The target is a cupin type-2 domain-containing protein from Phanerochaetaceae.

Target sequence: MTANRDSLPYRISTSELPAESFRTIPHPLNPECIRQSFSLGDACGLTKLGVHVCRVAPHTQSSVLHWHSNEDEWIYILEAGGSGATVIIQAGDDAALKEEKAQKGDFFAFPAGKRISHALRAGDQELVYLCSGSRLEMDVCTYPSVGKSLVIDRTKGGSNWFVNESAKERW

Starting minibinder: MLSRAEQFEEIVELIINAVEEQLPEDASYEEFVDIAQEVSAKVSEKRGLSRQDQAFINGDALYDLGERYGWADFLLSE

Structure prediction before any mutation:
Amino acid sequence: MTANRDSLPYRISTSELPAESFRTIPHPLNPECIRQSFSLGDACGLTKLGVHVCRVAPHTQSSVLHWHSNEDEWIYILEAGGSGATVIIQAGDDAALKEEKAQKGDFFAFPAGKRISHALRAGDQELVYLCSGSRLEMDVCTYPSVGKSLVIDRTKGGSNWFVNESAKERW
Amino acid sequence: MLSRAEQFEEIVELIINAVEEQLPEDASYEEFVDIAQEVSAKVSEKRGLSRQDQAFINGDALYDLGERYGWADFLLSE
């Protein structure tokens, strides 16, 4: 079977995406963390990394704070409003949370394996950003604040599942 | 007399059904995406959809299939 991605576009105008193109995604570990997302990468046939345009309603958090063992992730702020948005940082799994201003034009990079958990929160106006992450065969996304990890297994026969950190046993 | 949205939903269901007929039980993520994108492209082209409409249909089908098969990539974009 031959994949034929030649018919998919190389260009999508995000400024012209209808609202119904976005999927509302409450986070499975905290449904109050909600974003609306459209996968630019998947729509255009990318497979080696994800690229999404995301919208977050005022005063709403984008995700549960997390870091990836095997995914380089970046975020670029497209719109944050005059008051700006907030990036929430936990630099180390046991560290205190730190909040920093985030505004249009900011770029954030979260290299694979670096234990800097992060999430965004919209201010008084809608937050719009691009986010991207590499899609290697195996990854673990850790959510220190809720004691869980998501194991991502993209290999043959693999699947994705949550694991309680408290259930871990040493080798 | 289907609305545009109802027509898109019908096409997405056709794609999902065709993917599920072809998808190996032990498919990798790459195999899943390759099959889904190929089916989506063929169905959309057969229906004469614009490239923008093909992208929307592909995105919707991948989200729905990802939810069914537990591929976090489409549900958790971060």

Every structure and outcome here is a computer prediction, untested by experiment.

## Candidate 1: N58R

Is the N58R variant a stronger binder?

Prediction: No, it's weaker. The binder's Asn58, in helix 3, touches the target's Leu8 and hydrogen-bonds to the backbone of its Asp42. With arginine, no reliable pose emerges, perhaps because the long side chain cannot make that close-range bond.

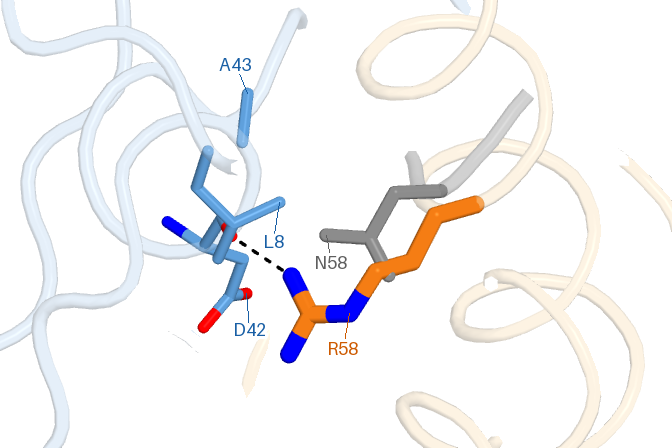
N58R beside target Leu8, Asp42 and Ala43, with the old side chain gray, the new one orange and target residues blue. Here and below, any dashes link polar atoms that lie close in one sampled model; the discussion ignores those that don't recur across predictions.

## Candidate 2: E78D

What's the binding verdict on E78D?

Prediction: Indifferent, with no real change. The binder's terminal Glu78 lies against the target's Arg35, Tyr129 and Cys131. The shorter aspartate forms a salt bridge with Arg35 but sits near the target's like-charged Glu73, and the effects may cancel.

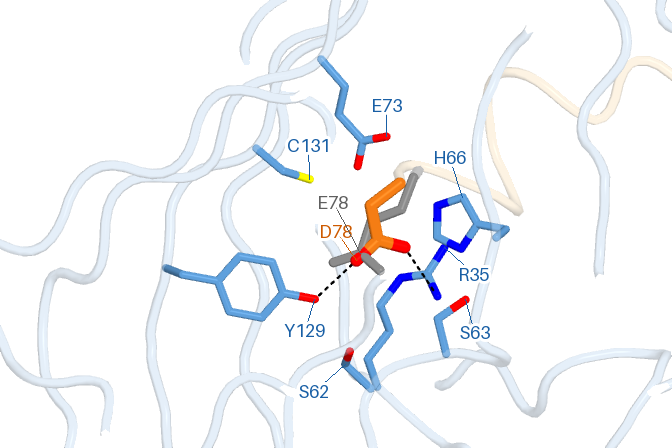
E78D with target Arg35, Glu73, Tyr129 and Cys131.

## Candidate 3: N58P

Does N58P improve recognition of the target?

Prediction: No, recognition worsens. Proline touches the target's Ala43 but cannot donate asparagine's hydrogen bond to Asp42. It may also distort helix 3, where the binder's Ala55 and Phe56 lose contacts.

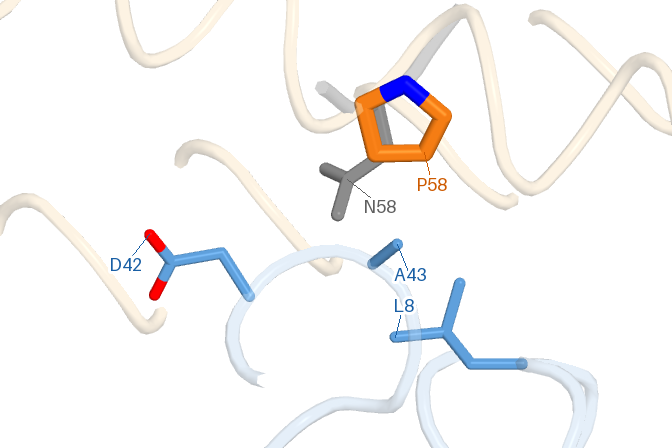
N58P with target Leu8, Asp42 and Ala43.

## Candidate 4: G59Y

May I ask whether G59Y is bad news for binding?

Prediction: No, it's good news. The binder's Gly59, in helix 3, has no lasting contact. Tyrosine reaches the target's Arg23, Phe38, Ser39 and Ala43, probably filling space that glycine leaves empty. G59Y joins the working design.

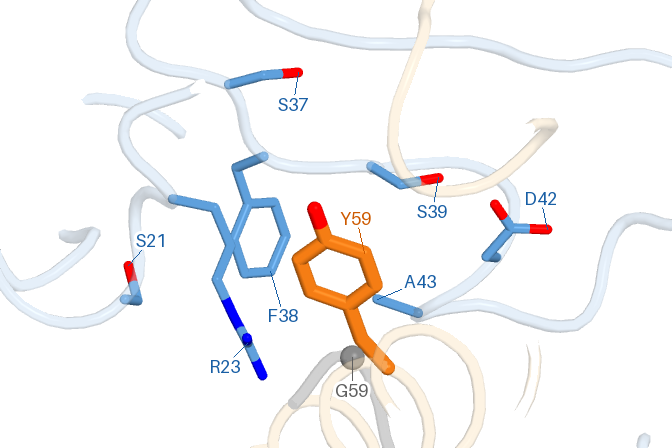
G59Y with target Arg23, Phe38, Ser39 and Ala43.

## Candidate 5: A55L+D60L+E78G

Put plainly, does A55L+D60L+E78G help or harm binding?

Prediction: It harms. In helix 3, Leu55 adds contact with the target's Ile12, while Leu60 gives up a salt bridge to its Arg23. Gly78 loses side-chain hydrogen bonds to the target's His27, Ser63 and Tyr143. Any of these mutations could be responsible.

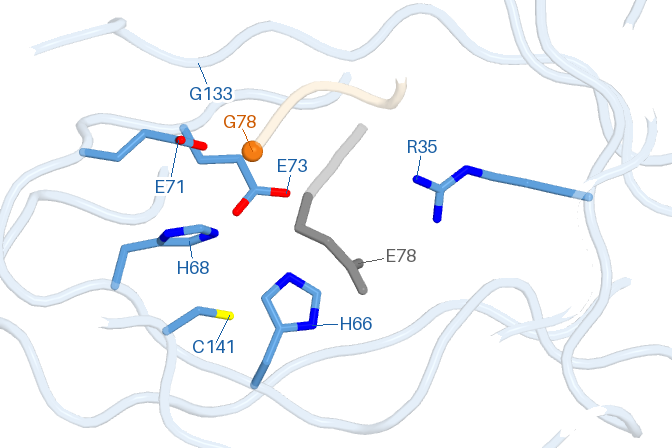
E78G with target His66, His68 and Glu71.

## Candidate 6: N58A+A72S+L76A

Is the N58A+A72S+L76A variant a stronger binder?

Prediction: No, it's weaker. In helix 4, Ser72 gains a hydrogen bond to the target's Asn160, while Ala76 trades contact with its Pro28 for a backbone bond to its Arg35. Ala58 loses the bond to target Asp42, echoing the earlier Asn58 replacements, though its share of the loss is unknown.

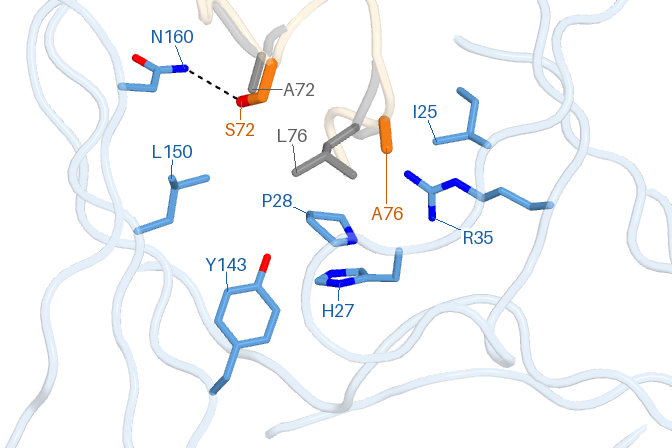
L76A and A72S with target Pro28, Arg35 and Asn160.

## Candidate 7: E78F

What's the binding verdict on E78F?

Prediction: Indifferent. Phenylalanine gives up glutamate's side-chain hydrogen bonds and settles against the target's His68, Glu73 and Cys131 to Gly133. The binder shifts, so new packing may simply offset lost contacts.

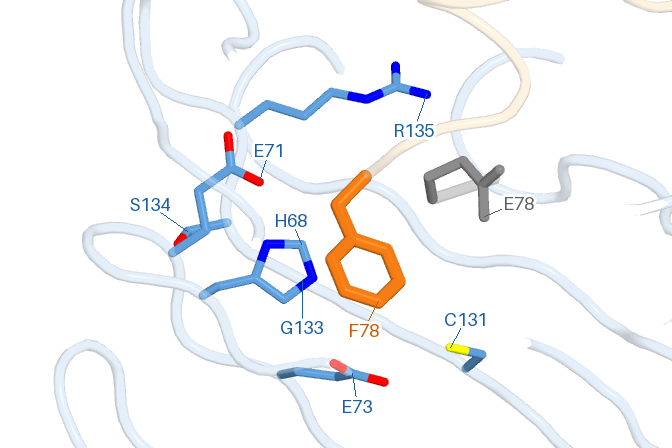
E78F near target His68, Glu73 and Cys131, with the old binder overlaid on the new pose.

## Candidate 8: A55Y

Does A55Y improve recognition of the target?

Prediction: No, recognition worsens sharply. The binder's Ala55 sits against the target's Pro9 and Ala43. Tyrosine yields no dependable pose, suggesting there is too little room for a ring.

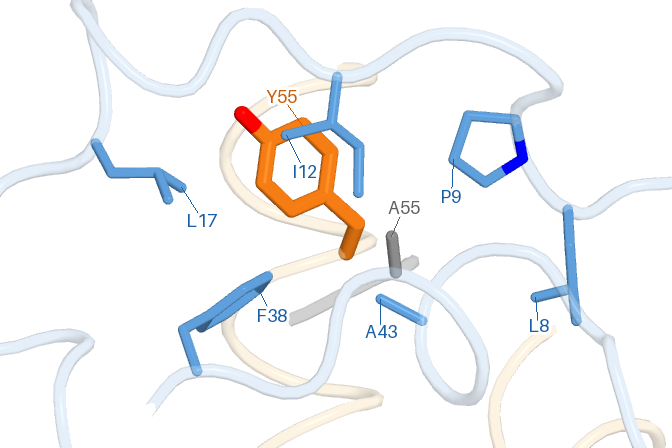
A55Y with target Pro9, Ile12 and Ala43.

## Candidate 9: S28A

May I ask whether S28A is bad news for binding?

Prediction: No, neither good nor bad. Serine and alanine at this binder loop position both rest against the target's Thr155 and Lys156, so the hydroxyl appears dispensable.

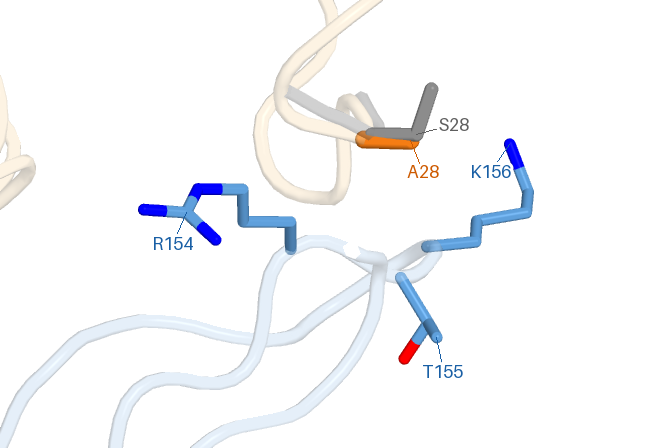
S28A with target Arg154, Thr155 and Lys156.

## Candidate 10: E38R

Put plainly, does E38R help or harm binding?

Prediction: Neither, really. The binder's Glu38, in helix 2, touches the target's Asn4. Arginine keeps that contact and adds a backbone hydrogen bond. With no salt bridge at stake, charge seems to matter little here.

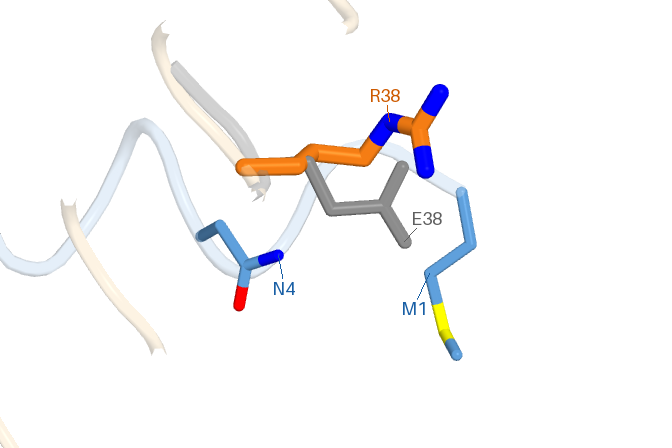
E38R with target Met1 and Asn4.

## Candidate 11: Y59F

Is the Y59F variant a stronger binder?

Prediction: No, it binds about as well. Although the pose shifts, phenylalanine meets the same target residues as tyrosine: Arg23, Phe38, Ser39 and Ala43. The ring, more than the hydroxyl, probably explains the gain over glycine.

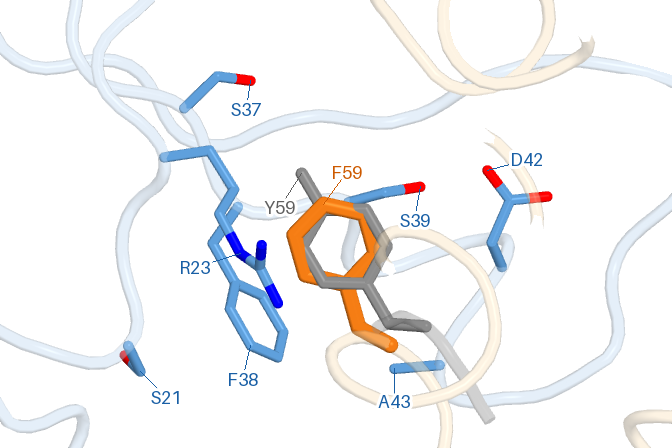
Y59F with target Arg23, Phe38, Ser39 and Ala43.

## Candidate 12: D34E

What's the binding verdict on D34E?

Prediction: No real change. The binder's Asp34, in helix 2, forms a salt bridge with the target's Arg5. The longer glutamate loses it and only grazes the target's Thr2 and Asn4. Either the bridge contributes little or new contacts around helix 4 compensate.

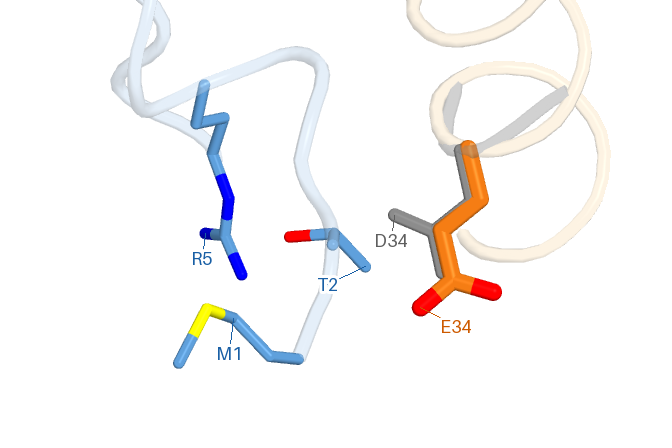
D34E with target Met1, Thr2 and Arg5.

## Candidate 13: A55G

Does A55G improve recognition of the target?

Prediction: Yes, recognition improves. Where alanine presses on the target's Pro9 and Ala43, glycine merely brushes them, while the binder's Arg51, Leu62 and Asp73 gain contacts. Glycine usually destabilizes a helix, but here it may let helix 3 sit closer, consistent with the setback from tyrosine. The working design takes on A55G.

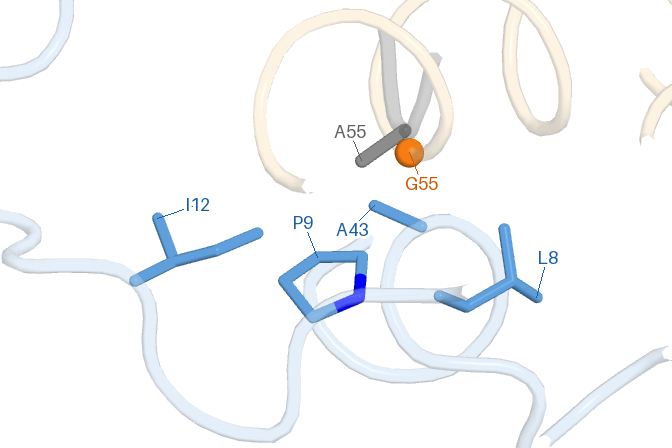
A55G with target Leu8, Pro9 and Ala43.

## Candidate 14: Q37N

May I ask whether Q37N is bad news for binding?

Prediction: No, it's good news. In helix 2, Gln37 lies against the target's Arg5, whereas asparagine meets its Leu8. The binder's Ala41 now reaches Leu8 too, so the shorter amide may allow a snugger fit. Q37N is carried forward.

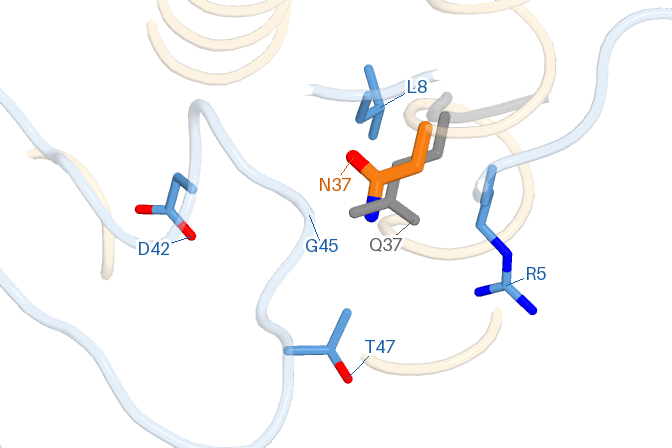
Q37N with target Arg5 and Leu8.

## Candidate 15: V33L+R51Q+F56I

Put plainly, does V33L+R51Q+F56I help or harm binding?

Prediction: It helps. Leu33, in helix 2, has less contact with the target's Thr47 than valine does. In helix 3, Gln51 swaps arginine's hydrogen bonds to the target backbone at Asp6 and Ser7 for one at Tyr10. Ile56 keeps phenylalanine's nonpolar partners, the target's Leu17, Pro18 and Phe38. The pose shifts, and this comparison cannot divide the credit. All three mutations enter the working design.

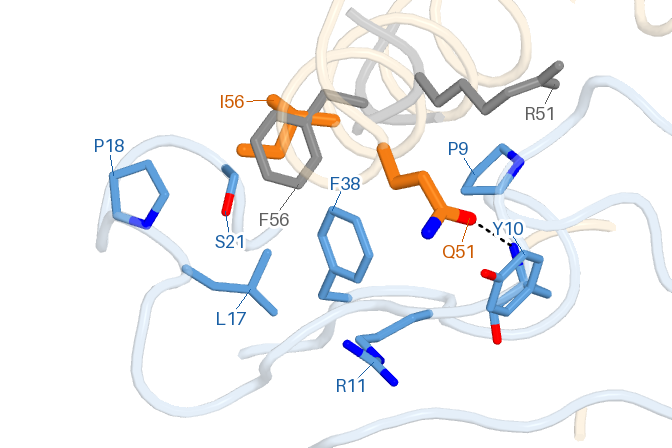
R51Q and F56I with target Pro9, Tyr10, Leu17, Pro18 and Phe38.

## Candidate 16: E38I

Is the E38I variant a stronger binder?

Prediction: No, it binds about as well. In the working design's current pose, neither glutamate nor isoleucine at position 38 keeps hold of the target, which likely explains the tolerance.

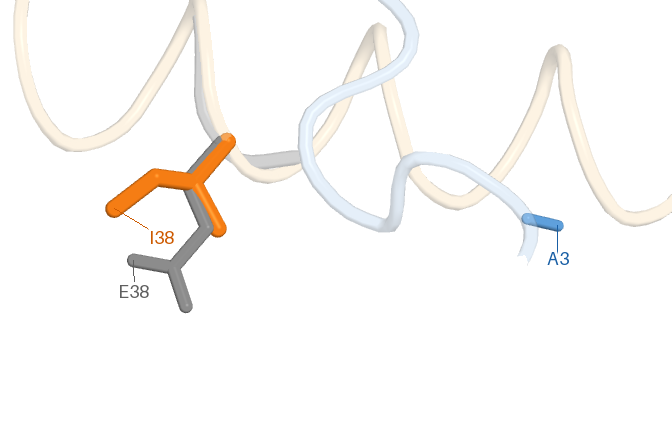
E38I with target Ala3.

## Candidate 17: I56F

What's the binding verdict on I56F?

Prediction: Unfavorable, with weaker binding. The restored phenylalanine touches the target's Ser21 and loses isoleucine's contacts with Leu17, Pro18 and Phe38. The ring reached that patch in earlier designs, so the compact isoleucine's advantage may depend on the current pose.

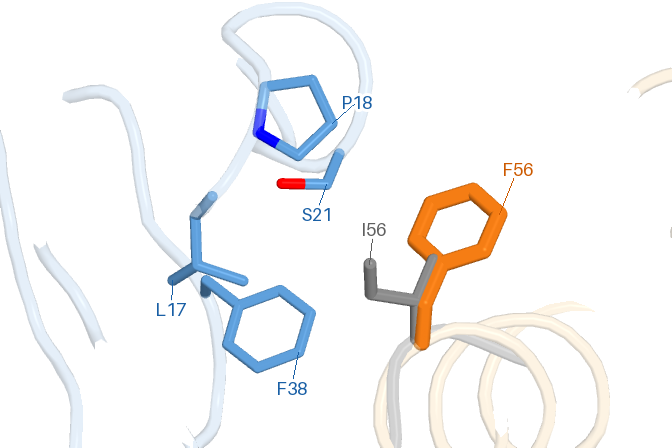
I56F with target Leu17, Pro18, Ser21 and Phe38.

## What the target wants

The best design carries V33L+Q37N+R51Q+A55G+F56I+G59Y and is predicted to bind far better than the starting one, with a confidently modelled interface.

Final sequence: MLSRAEQFEEIVELIINAVEEQLPEDASYEEFLDIANEVSAKVSEKRGLSQQDQGIINYDALYDLGERYGWADFLLSE

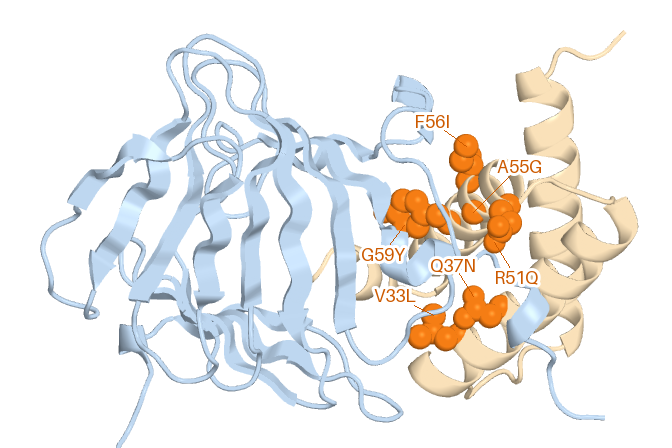
The final complex, with the target pale blue, the binder pale orange and side chains that differ from the start as orange spheres.

The predictions favor a closely fitted helix 3. That means glycine at binder position 55, isoleucine at 56 against the target's Leu17, Pro18 and Phe38, and asparagine at 58 to hydrogen-bond with the target backbone around Asp42. Position 59 calls for an aromatic ring, either tyrosine or phenylalanine, near the target's Arg23 and Phe38. In helix 2, they favor a short amide at 37, beside the target's Leu8.

Other modelled contacts have no individual test behind them. The binder's Asp60 and Asp64 form salt bridges with the target's Arg23, Gln51 bonds to the backbone of its Tyr10, and Phe74 nestles against its Ile152 to Arg154.

Binder positions 28, 34, 38 and 78 tolerate the single substitutions tried, with no predicted gain. The predictions argue against a bulky ring at 55, replacing Asn58, leaving 59 without a side chain, and returning to phenylalanine at 56 in the final design.